# Minibinder design against a Streptomyces family I36 peptidase inhibitor

The target was a peptidase inhibitor of family I36 from Streptomyces.

Target sequence: MARRSALRAGVLSLAAISMALSAPASGQARESTDGGVGVQAIYEDDQCTMTTACMAIFYNSRGNDGVFDSPCFITNKNLYSHNGHTIQHGTTTFDVLYQFSHGRIWDDTGWSGANGHKCGGPATGSGYSLKNDAAGAVNADSRHHRIYYNTGYQGTSQTIEGSENLVPALKNDNASSRRL

Starting binder: SSDDEIAEIERLFDRELRAKLREVEDLPSDEAQDEIEEFVLRFLERQADRITPDEARRVVNKQLILVLEEVDDDEFQQVLFRAMQSAVEKFAAQ

Here is the predicted structure of the unmutated complex.
């Protein structure tokens, strides 16, 4: 029953998958241009579940006031690659691409709470790829997170316990991270 | 808008989207796509005084990822992707 398979959440259809998506990324400032057209990219600034606190990974280092005030990406998951991950069923593939965003609030549960931490208000860096472009982190998760130089949790790393600039070896050279 | 409001909007969107998907599951792809796009756009318009365009993209993209991971029909995955992306970008352009 190809029309009905796995449908508790979905539907079957004989889709006319014909249209090239002309500008799905216009409001996100990032293109999926790694040798392909990129029309099946979904941009995300958030890999948090709502049940535990998250680490925020910041585009810029701390300012002169000691506070991070830049776009950020938030996570309480392992990120095998800071570029993103893929969704694949059968022959269809969607790229989920990780990006920084500005002007958001998070707290111990990631999304909600009146006393949340903030990704900064300045737009510079918003929509940029998370991979190899972070300069600091604030970890609100009770579990430590570790940020790595290479994808796949490889290379030089820094364990983030609290609020830290990334060390020079990792600043703008960070490609994976995981929850310990 | 506040993070509490966004969380409520996310929960409401999840519930209503899933009900809409069940409603359109037997339609031809082009009709299902139109129905889903209209639903998402109207949902966001009802939230327009509580949600910014960037927040709308986050809510829609987060839910899109979740439902794409649950659907195992290639053609319907394309329907979902096109409909939901088109809706949020139309909302954001207003």
């Amino acid at each position: 029953m190809a029309r009905r398979s796995a449908l508790r959440a979905g539907v079957l259809s004989l889709a006319a998958i014909s249209m090239a998506l002309s500008a799905p990324a216009s409001g996100q400032a990032r293109e999926s241009t790694d040798g392909g057209v990129g029309v099946q990219a979904i941009y995300e600034d958030d890999q948090c579940t709502m049940t535990t606190a998250c680490m925020a990974i910041f585009y810029n280092s701390r300012g002169n006031d000691g506070v991070f005030d830049s776009p950020c990406f938030i996570t309480n998951k392992n990120l095998y690659s800071h570029n993103g991950h893929t969704i694949q069923h059968g022959t269809t593939t969607f790229d989920v691409l990780y990006q920084f965003s500005h002007g958001r609030i998070w707290d111990d549960t990631g999304w909600s709470g009146a006393n949340g931490h903030k990704c900064g208000g300045p737009a510079t860096g918003s929509g940029y790829s998370l991979k190899n472009d972070a300069a600091g982190a604030v970890n609100a998760d009770s579990r430590h997170h570790r940020i790595y130089y290479n994808t796949g949790y490889q290379g030089t790393s820094q364990t983030i316990e609290g609020s830290e600039n990334l060390v020079p070896a990792l600043k703008n050279d960070n490609a994976s991270s995981r929850r310990l | 808008s506040s993070d509490d409001e966004i969380a409520e909007i996310e929960r409401l969107f999840d519930r209503e989207l899933r009900a809409k998907l069940r409603e359109v599951e037997d339609l031809p792809s082009d009709e299902a796509q139109d129905e889903i796009e209209e639903f998402v756009l109207r949902f966001l318009e009802r939230q327009a005084d509580r949600i910014t365009p960037d927040e709308a993209r986050r809510v829609v993209n987060k839910q899109l990822i979740l439902v794409l991971e649950e659907v195992d029909d290639d053609e319907f995955q394309q329907v979902l992707f096109r409909a939901m992306q088109s809706a949020v970008e139309k909302f954001a352009a207003q």

All structures and binding outcomes here were predicted from modeled interfaces, and none was measured.

## Helix 4 and target Gln40

The first swap was Q78M, in binder helix 4, where Gln78 hydrogen-bonded to target Gln40. The sequence containing Q78M was predicted to bind about as tightly as the starting design and was not kept. Methionine lay against target Gln40 and Phe94, so added nonpolar contact may have offset the lost hydrogen bond.

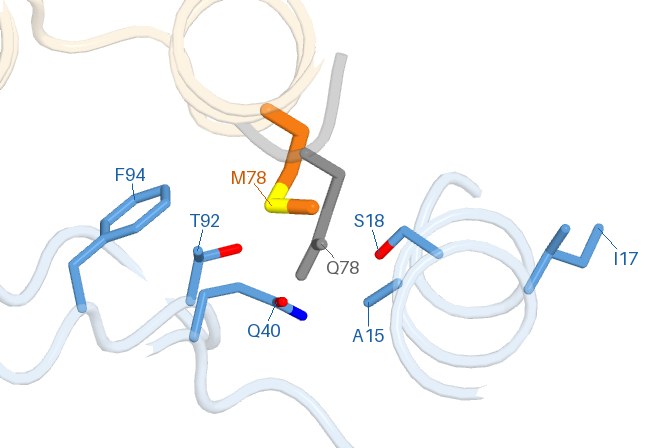
Q78M near target Gln40, Thr92 and Phe94, with the old side chain in gray, the new one in orange and target residues in blue. Dashes in these pictures mark polar contacts in a single prediction; the text counts only contacts that most of the models share.

F81Y changed a ring in the same helix that rested on target Gln40, Ile42 and Phe94. This variant was predicted to associate with the target more readily, and it became the best design so far. Tyrosine kept those contacts and added a hydrogen bond to the backbone of target Ala41, while the binder moved enough for its Ile6 to leave target Trp111. The gain probably came from the hydroxyl, which found a polar partner on a target strand without giving up the aromatic packing.

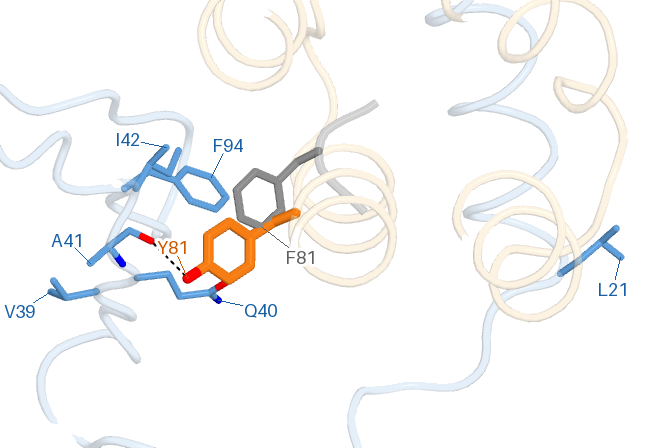
F81Y beside target Gln40, Ala41, Ile42 and Phe94.

## Helix 1 and the His89 patch

A7R replaced a helix 1 alanine that had no lasting contact with the target. With A7R, the binder was likely on par with the best design so far, and the swap was set aside. Arginine reached target Met50 and Trp111, but touching more surface brought no evident benefit.

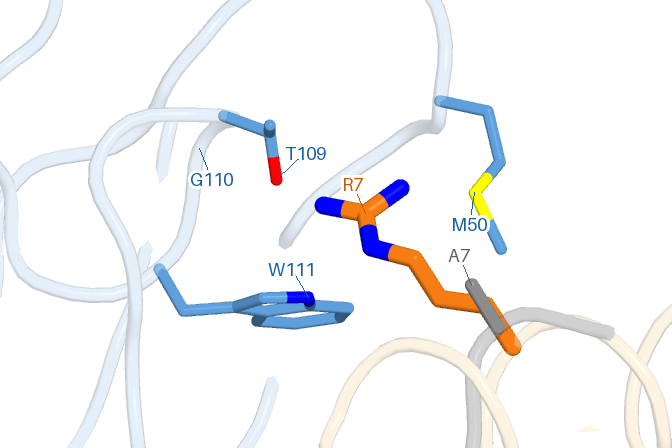
A7R with target Met50, Thr109 and Trp111.

Q77A shortened a helix 4 side chain that lay against target His89 and Phe94. In the Q77A variant, predicted recognition of the target was better, and the swap joined F81Y in the best design so far. Alanine still touched both rings. As the binder resettled, its Asp74 side chain and Val71 backbone formed hydrogen bonds with target His89, and Val71 also nestled against it. Binder Ile65 lost contact with target Ile87, and binder Gln78 lost its bond to target Gln40. The smaller side chain plausibly let its neighbors close in around the histidine.

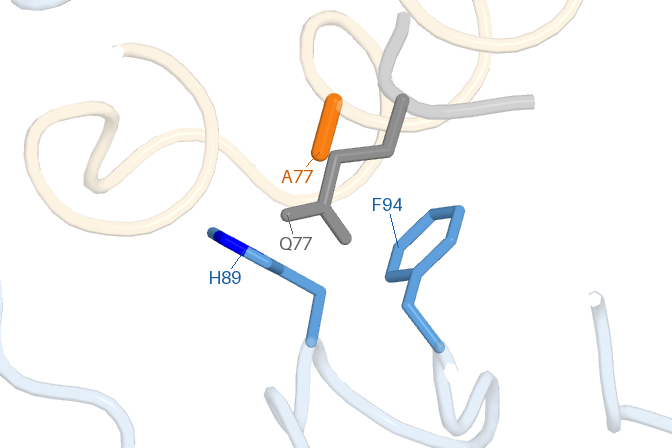
Q77A facing target His89 and Phe94.

## The charged patch at target Asp45 and Arg104

R58E reversed a charge in binder helix 3. Arg58 had formed a salt bridge with target Asp45 while lying close to the like charge of target Arg104. The sequence containing R58E was predicted to bind more loosely and was dropped. Glutamate formed a salt bridge with target Arg104 and a hydrogen bond with target Ser101, but now faced the negative charge of Asp45. The result suggested that an acid beside this acidic loop cost more than the new pairing returned.

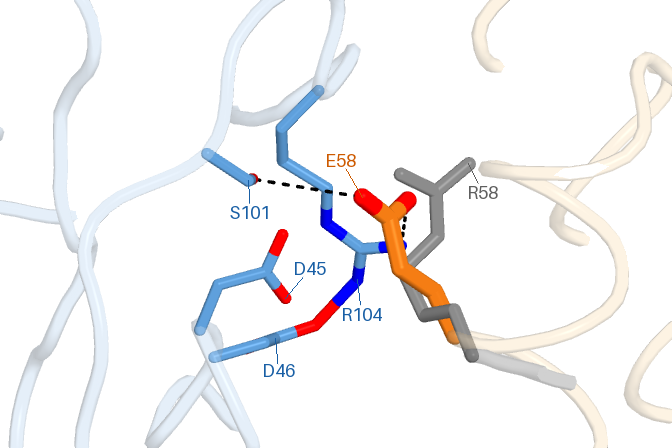
R58E among target Asp45, Asp46, Ser101 and Arg104.

R58H+D74P+A83G changed the same arginine and two helix 4 residues. Binder Asp74 had hydrogen-bonded to target His89 and the backbone of target Gly90, whereas binder Ala83 had no stable partner on the target. The variant was predicted to associate less readily than the best design so far and was not kept. His58 hydrogen-bonded to target Asp45 and Arg104, Pro74 touched target His89 without the aspartate's hydrogen bonds, and Gly83 stayed clear. Those missing bonds, or glycine's tendency to loosen a helix, could have been responsible, but this variant could not separate the causes.

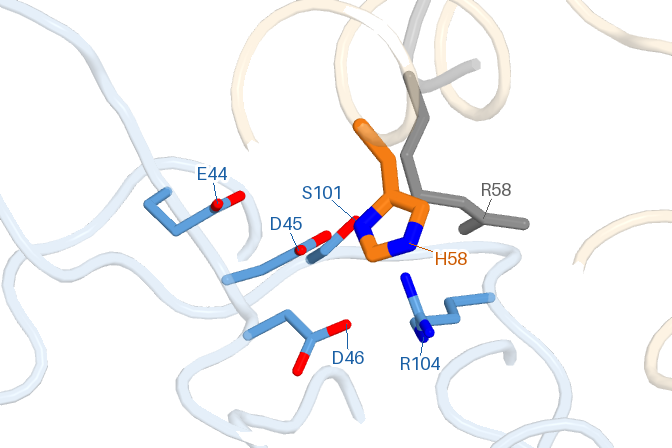
R58H with target Asp45, Asp46 and Arg104.

## Target Ile42 and the surrounding surface

N61V altered a helix 3 asparagine that leaned on target Ile42 and hydrogen-bonded to the backbone of target Tyr43. N61V likely left the binder level with the best design so far and was not adopted. Valine only grazed those residues, but binder Arg57 gained a salt bridge with target Asp45, which may have compensated.

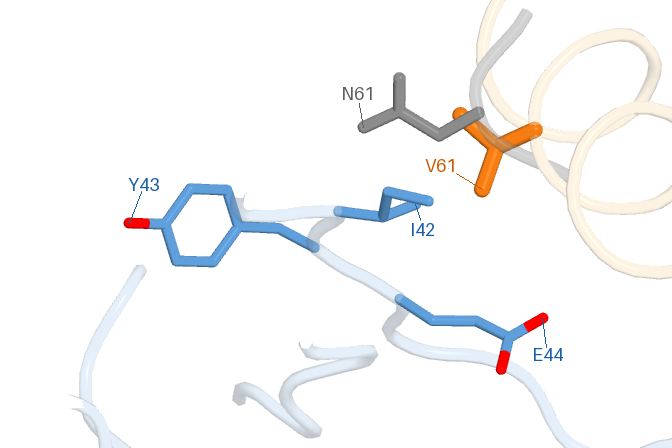
N61V next to target Ile42, Tyr43 and Glu44.

L27V lay in a binder loop, where leucine made no consistent contact with the target. In this variant, predicted recognition was intact, and the best design so far stayed as it was. The Val27 backbone formed a hydrogen bond with target Arg3, in a loop near the start of the target chain, which apparently added little.

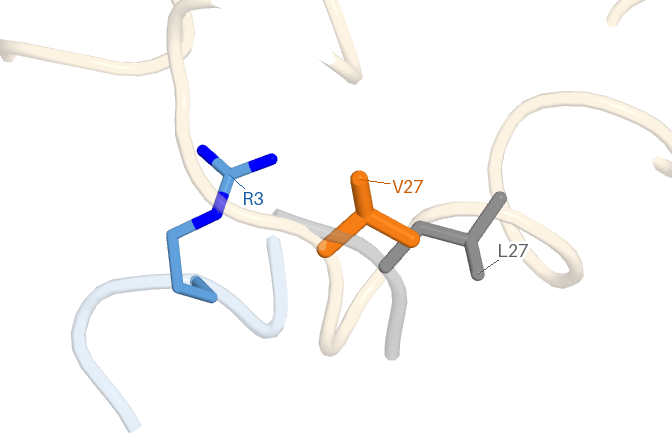
L27V near target Arg3.

I65F+F76R+Y81S changed three contacting residues. In helix 3, Ile65 had sat against target Ile42, Glu44 and Val96. In helix 4, Phe76 had touched target Ala6, and Tyr81 had covered target Gln40, Ile42 and Phe94 while bonding to target Ala41. The sequence containing these swaps was predicted to bind far more loosely and was discarded. No reliable bound arrangement emerged, so there were no new contacts to interpret. Crowding at position 65, charge at 76 and loss of the ring at 81 were all plausible causes.

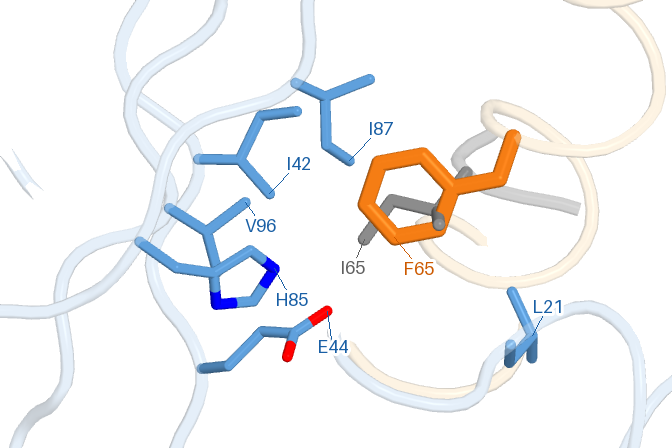
I65F with target Ile42, Glu44, Ile87 and Val96.

D3R+R18F+L64Y spanned helices 1 and 3. Binder Asp3 had touched target Ile105 and hydrogen-bonded to the backbone of target Asp107, while binder Arg18 and Leu64 had rested on target Leu7 and Ile42, respectively. The variant was predicted to associate far less readily than the best design so far and was rejected.

Binder Arg3 now met target Met50 and Asp107, binder Phe18 met target Val11, Leu12 and Ser13, and binder Tyr64 reached target Phe94 as well as Ile42. Despite some new contacts elsewhere, helix 3 lost the backbone hydrogen bond from Leu68 to target His89, along with its contacts from Lys62 to target Asp46 and from Glu69 to target Ile87. The larger ring at 64 may have displaced the helix, though no swap was tested alone.

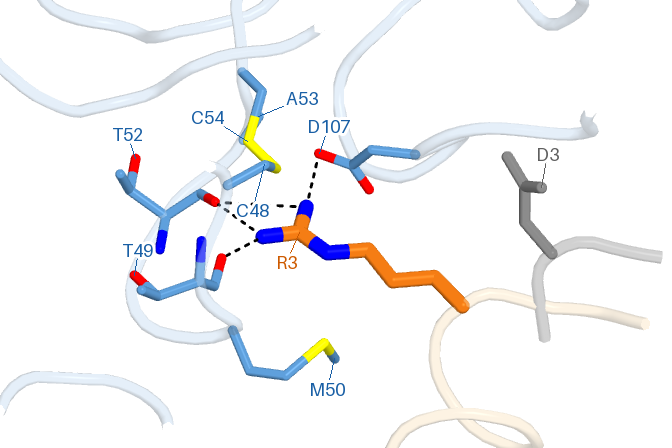
D3R near target Cys48, Met50 and Asp107.

## Target Asp45 and Asp46 and the binder's first two helices

R58H was next tried by itself, again replacing the arginine that paired with target Asp45 beside target Arg104. The resulting binder was likely comparable to the best design so far, so the swap was not kept at this point. Histidine hydrogen-bonded to both residues and touched target Asp46. Being mostly uncharged, it probably gave up the salt bridge in exchange for relief from repulsion, without introducing the conflict that glutamate had. This pointed to D74P, A83G or the combination as the source of the earlier triple variant's decline.

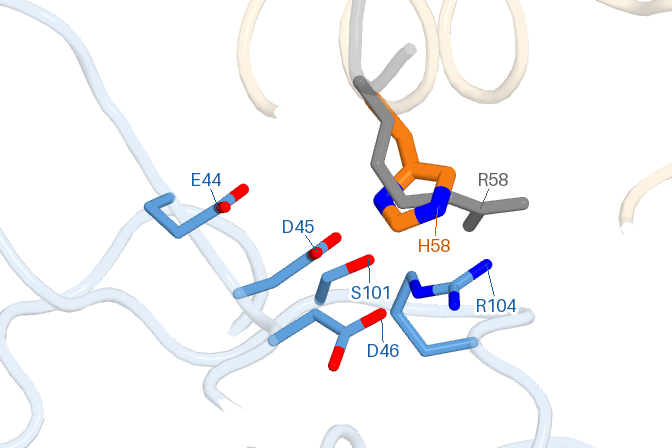
R58H alone, beside target Asp45, Asp46 and Arg104.

S29R changed a helix 2 serine that did not regularly meet the target. Predicted recognition in the S29R variant was essentially unchanged, and it was passed over. Arginine found no lasting partner either, consistent with a position outside the interface.

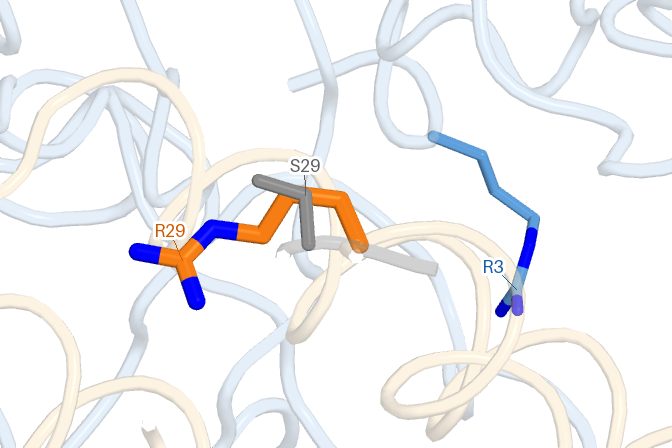
S29R with target Arg3.

D3F+A7R+R58H combined a new swap with two already tried singly. Binder Asp3 had contacted target Ile105 and the Asp107 backbone, binder Ala7 had been free, and binder Arg58 had sat between target Asp45 and Arg104. The sequence containing all three was predicted to bind more tightly, and it became the best design so far, retaining F81Y and Q77A.

Phe3 settled against Ile105, Trp106 and Thr109 on a target helix, a largely nonpolar surface suited to a ring. Arg7 touched target Met50 and formed a salt bridge with target Asp46 that it had lacked as a single swap. His58 again bonded to target Asp45 and Arg104. Since A7R and R58H had each made little difference, Phe3 was a plausible contributor, but it was never isolated and the swaps may have worked together.

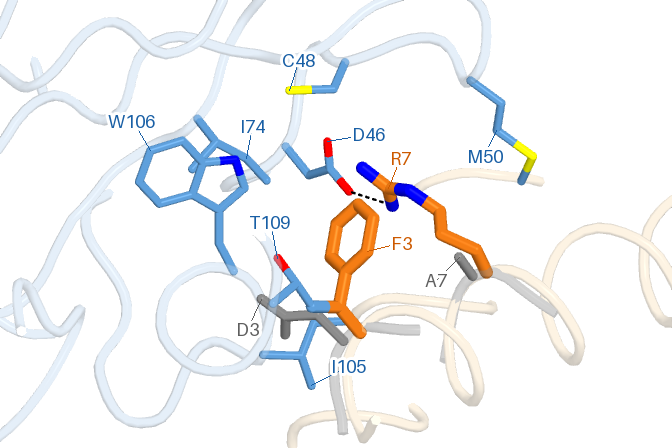
D3F and A7R with target Asp46, Met50, Ile105, Trp106 and Thr109.

D4L replaced a helix 1 aspartate that only brushed target Thr109. The variant was predicted to associate about as readily as the best design so far and was not retained. Leucine made no persistent contact, and binder Leu21 slipped off target Leu7. Position 4 apparently offered a nonpolar side chain little to cover.

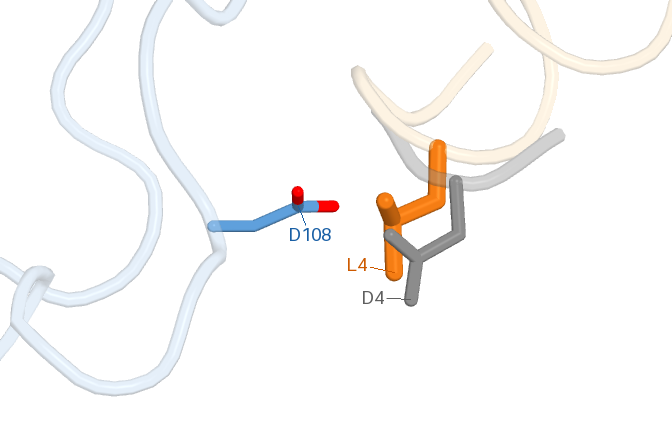
D4L near target Asp108.

## The strands bearing target Ile42 and His89

N61F+L64F+L68R altered successive turns of helix 3. Binder Asn61 and Leu64 had both touched target Ile42, with Asn61 also bonding to the target Tyr43 backbone. Binder Leu68 had lain against target Ile87 and Phe94, and its backbone had bonded to target His89. These swaps likely made a far poorer binder than the best design so far and were dropped.

The binder docked in a different arrangement, with Phe61 on target Phe94, Phe64 on target His89 and Phe94, and Arg68 hydrogen-bonded to target His89. None of the three touched target Ile42. Added bulk and a charge in a nonpolar patch probably spoiled the original fit, although their separate effects were unknown.

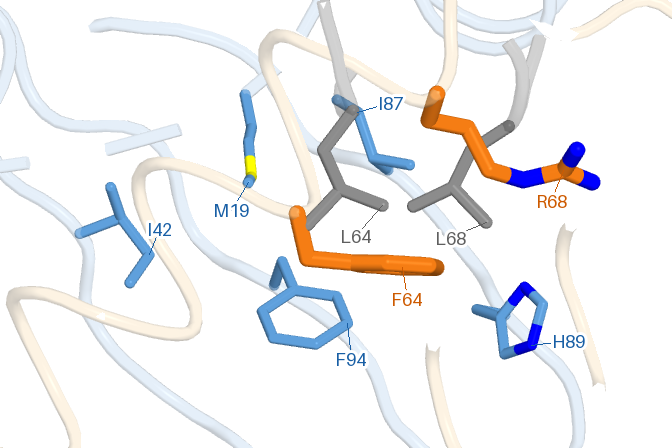
L68R and L64F with target Ile42, Ile87, His89 and Phe94.

V71T put a hydroxyl on a binder loop residue that had rested against target His89. In the V71T variant, predicted recognition was preserved, and the swap was not taken forward. The similarly shaped threonine made only slight contact with the histidine, suggesting that this side chain carried little of the interface.

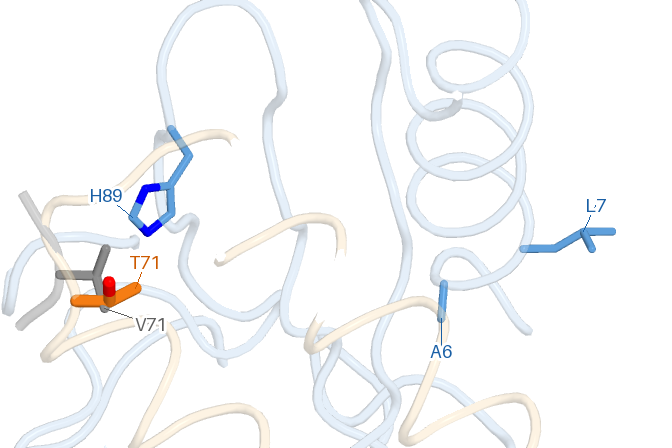
V71T with target Ala6, Leu7 and His89.

## The complete interface

The best design overall carried D3F+A7R+R58H+Q77A+F81Y. It was predicted to bind far better than the starting design, with a confidently modeled interface.

Final binder: SSFDEIREIERLFDRELRAKLREVEDLPSDEAQDEIEEFVLRFLERQADRITPDEARHVVNKQLILVLEEVDDDEFAQVLYRAMQSAVEKFAAQ

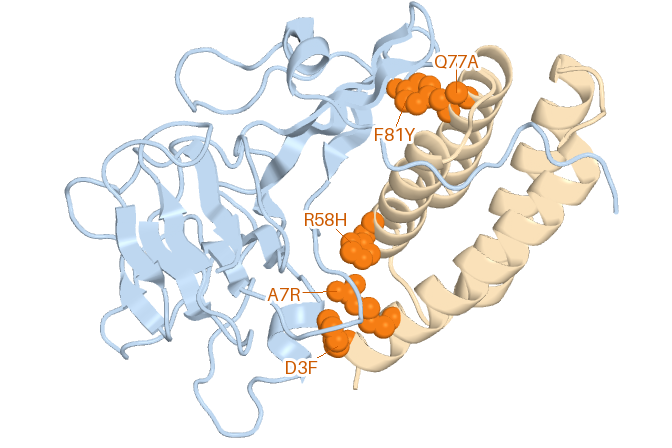
The whole final complex, with the target in pale blue, the binder in pale orange and side chains that differ from the start as orange spheres.

## What this target wants from a binder

The predictions favored a nonpolar center over target Ile42, Ile87, Phe94 and Val96, supplied by binder Leu64, Ile65, Leu68 and Tyr81. The clearest single gains came from tyrosine at 81, whose hydroxyl could reach the target Ala41 backbone, and from a small residue at 77 beside target His89. Binder Asp74 bonded to that histidine and was worth retaining, though its role was never isolated.

At the charged patch, the predictions accepted histidine or arginine at binder position 58 and disfavored glutamate. Binder Lys62 and Arg7 complemented target Asp46, and binder Phe3 covered target Ile105 and Trp106, although the swaps at 3 and 7 showed a benefit only as a set with R58H. The single swaps at binder positions 4, 27, 29, 61, 71 and 78 made little difference.

The main thing to avoid was heavy remodeling of the center. Every variant that put an aromatic ring at binder position 64 or 65 was predicted to bind far worse. Each also carried other swaps, so the warning applied most firmly to those combinations.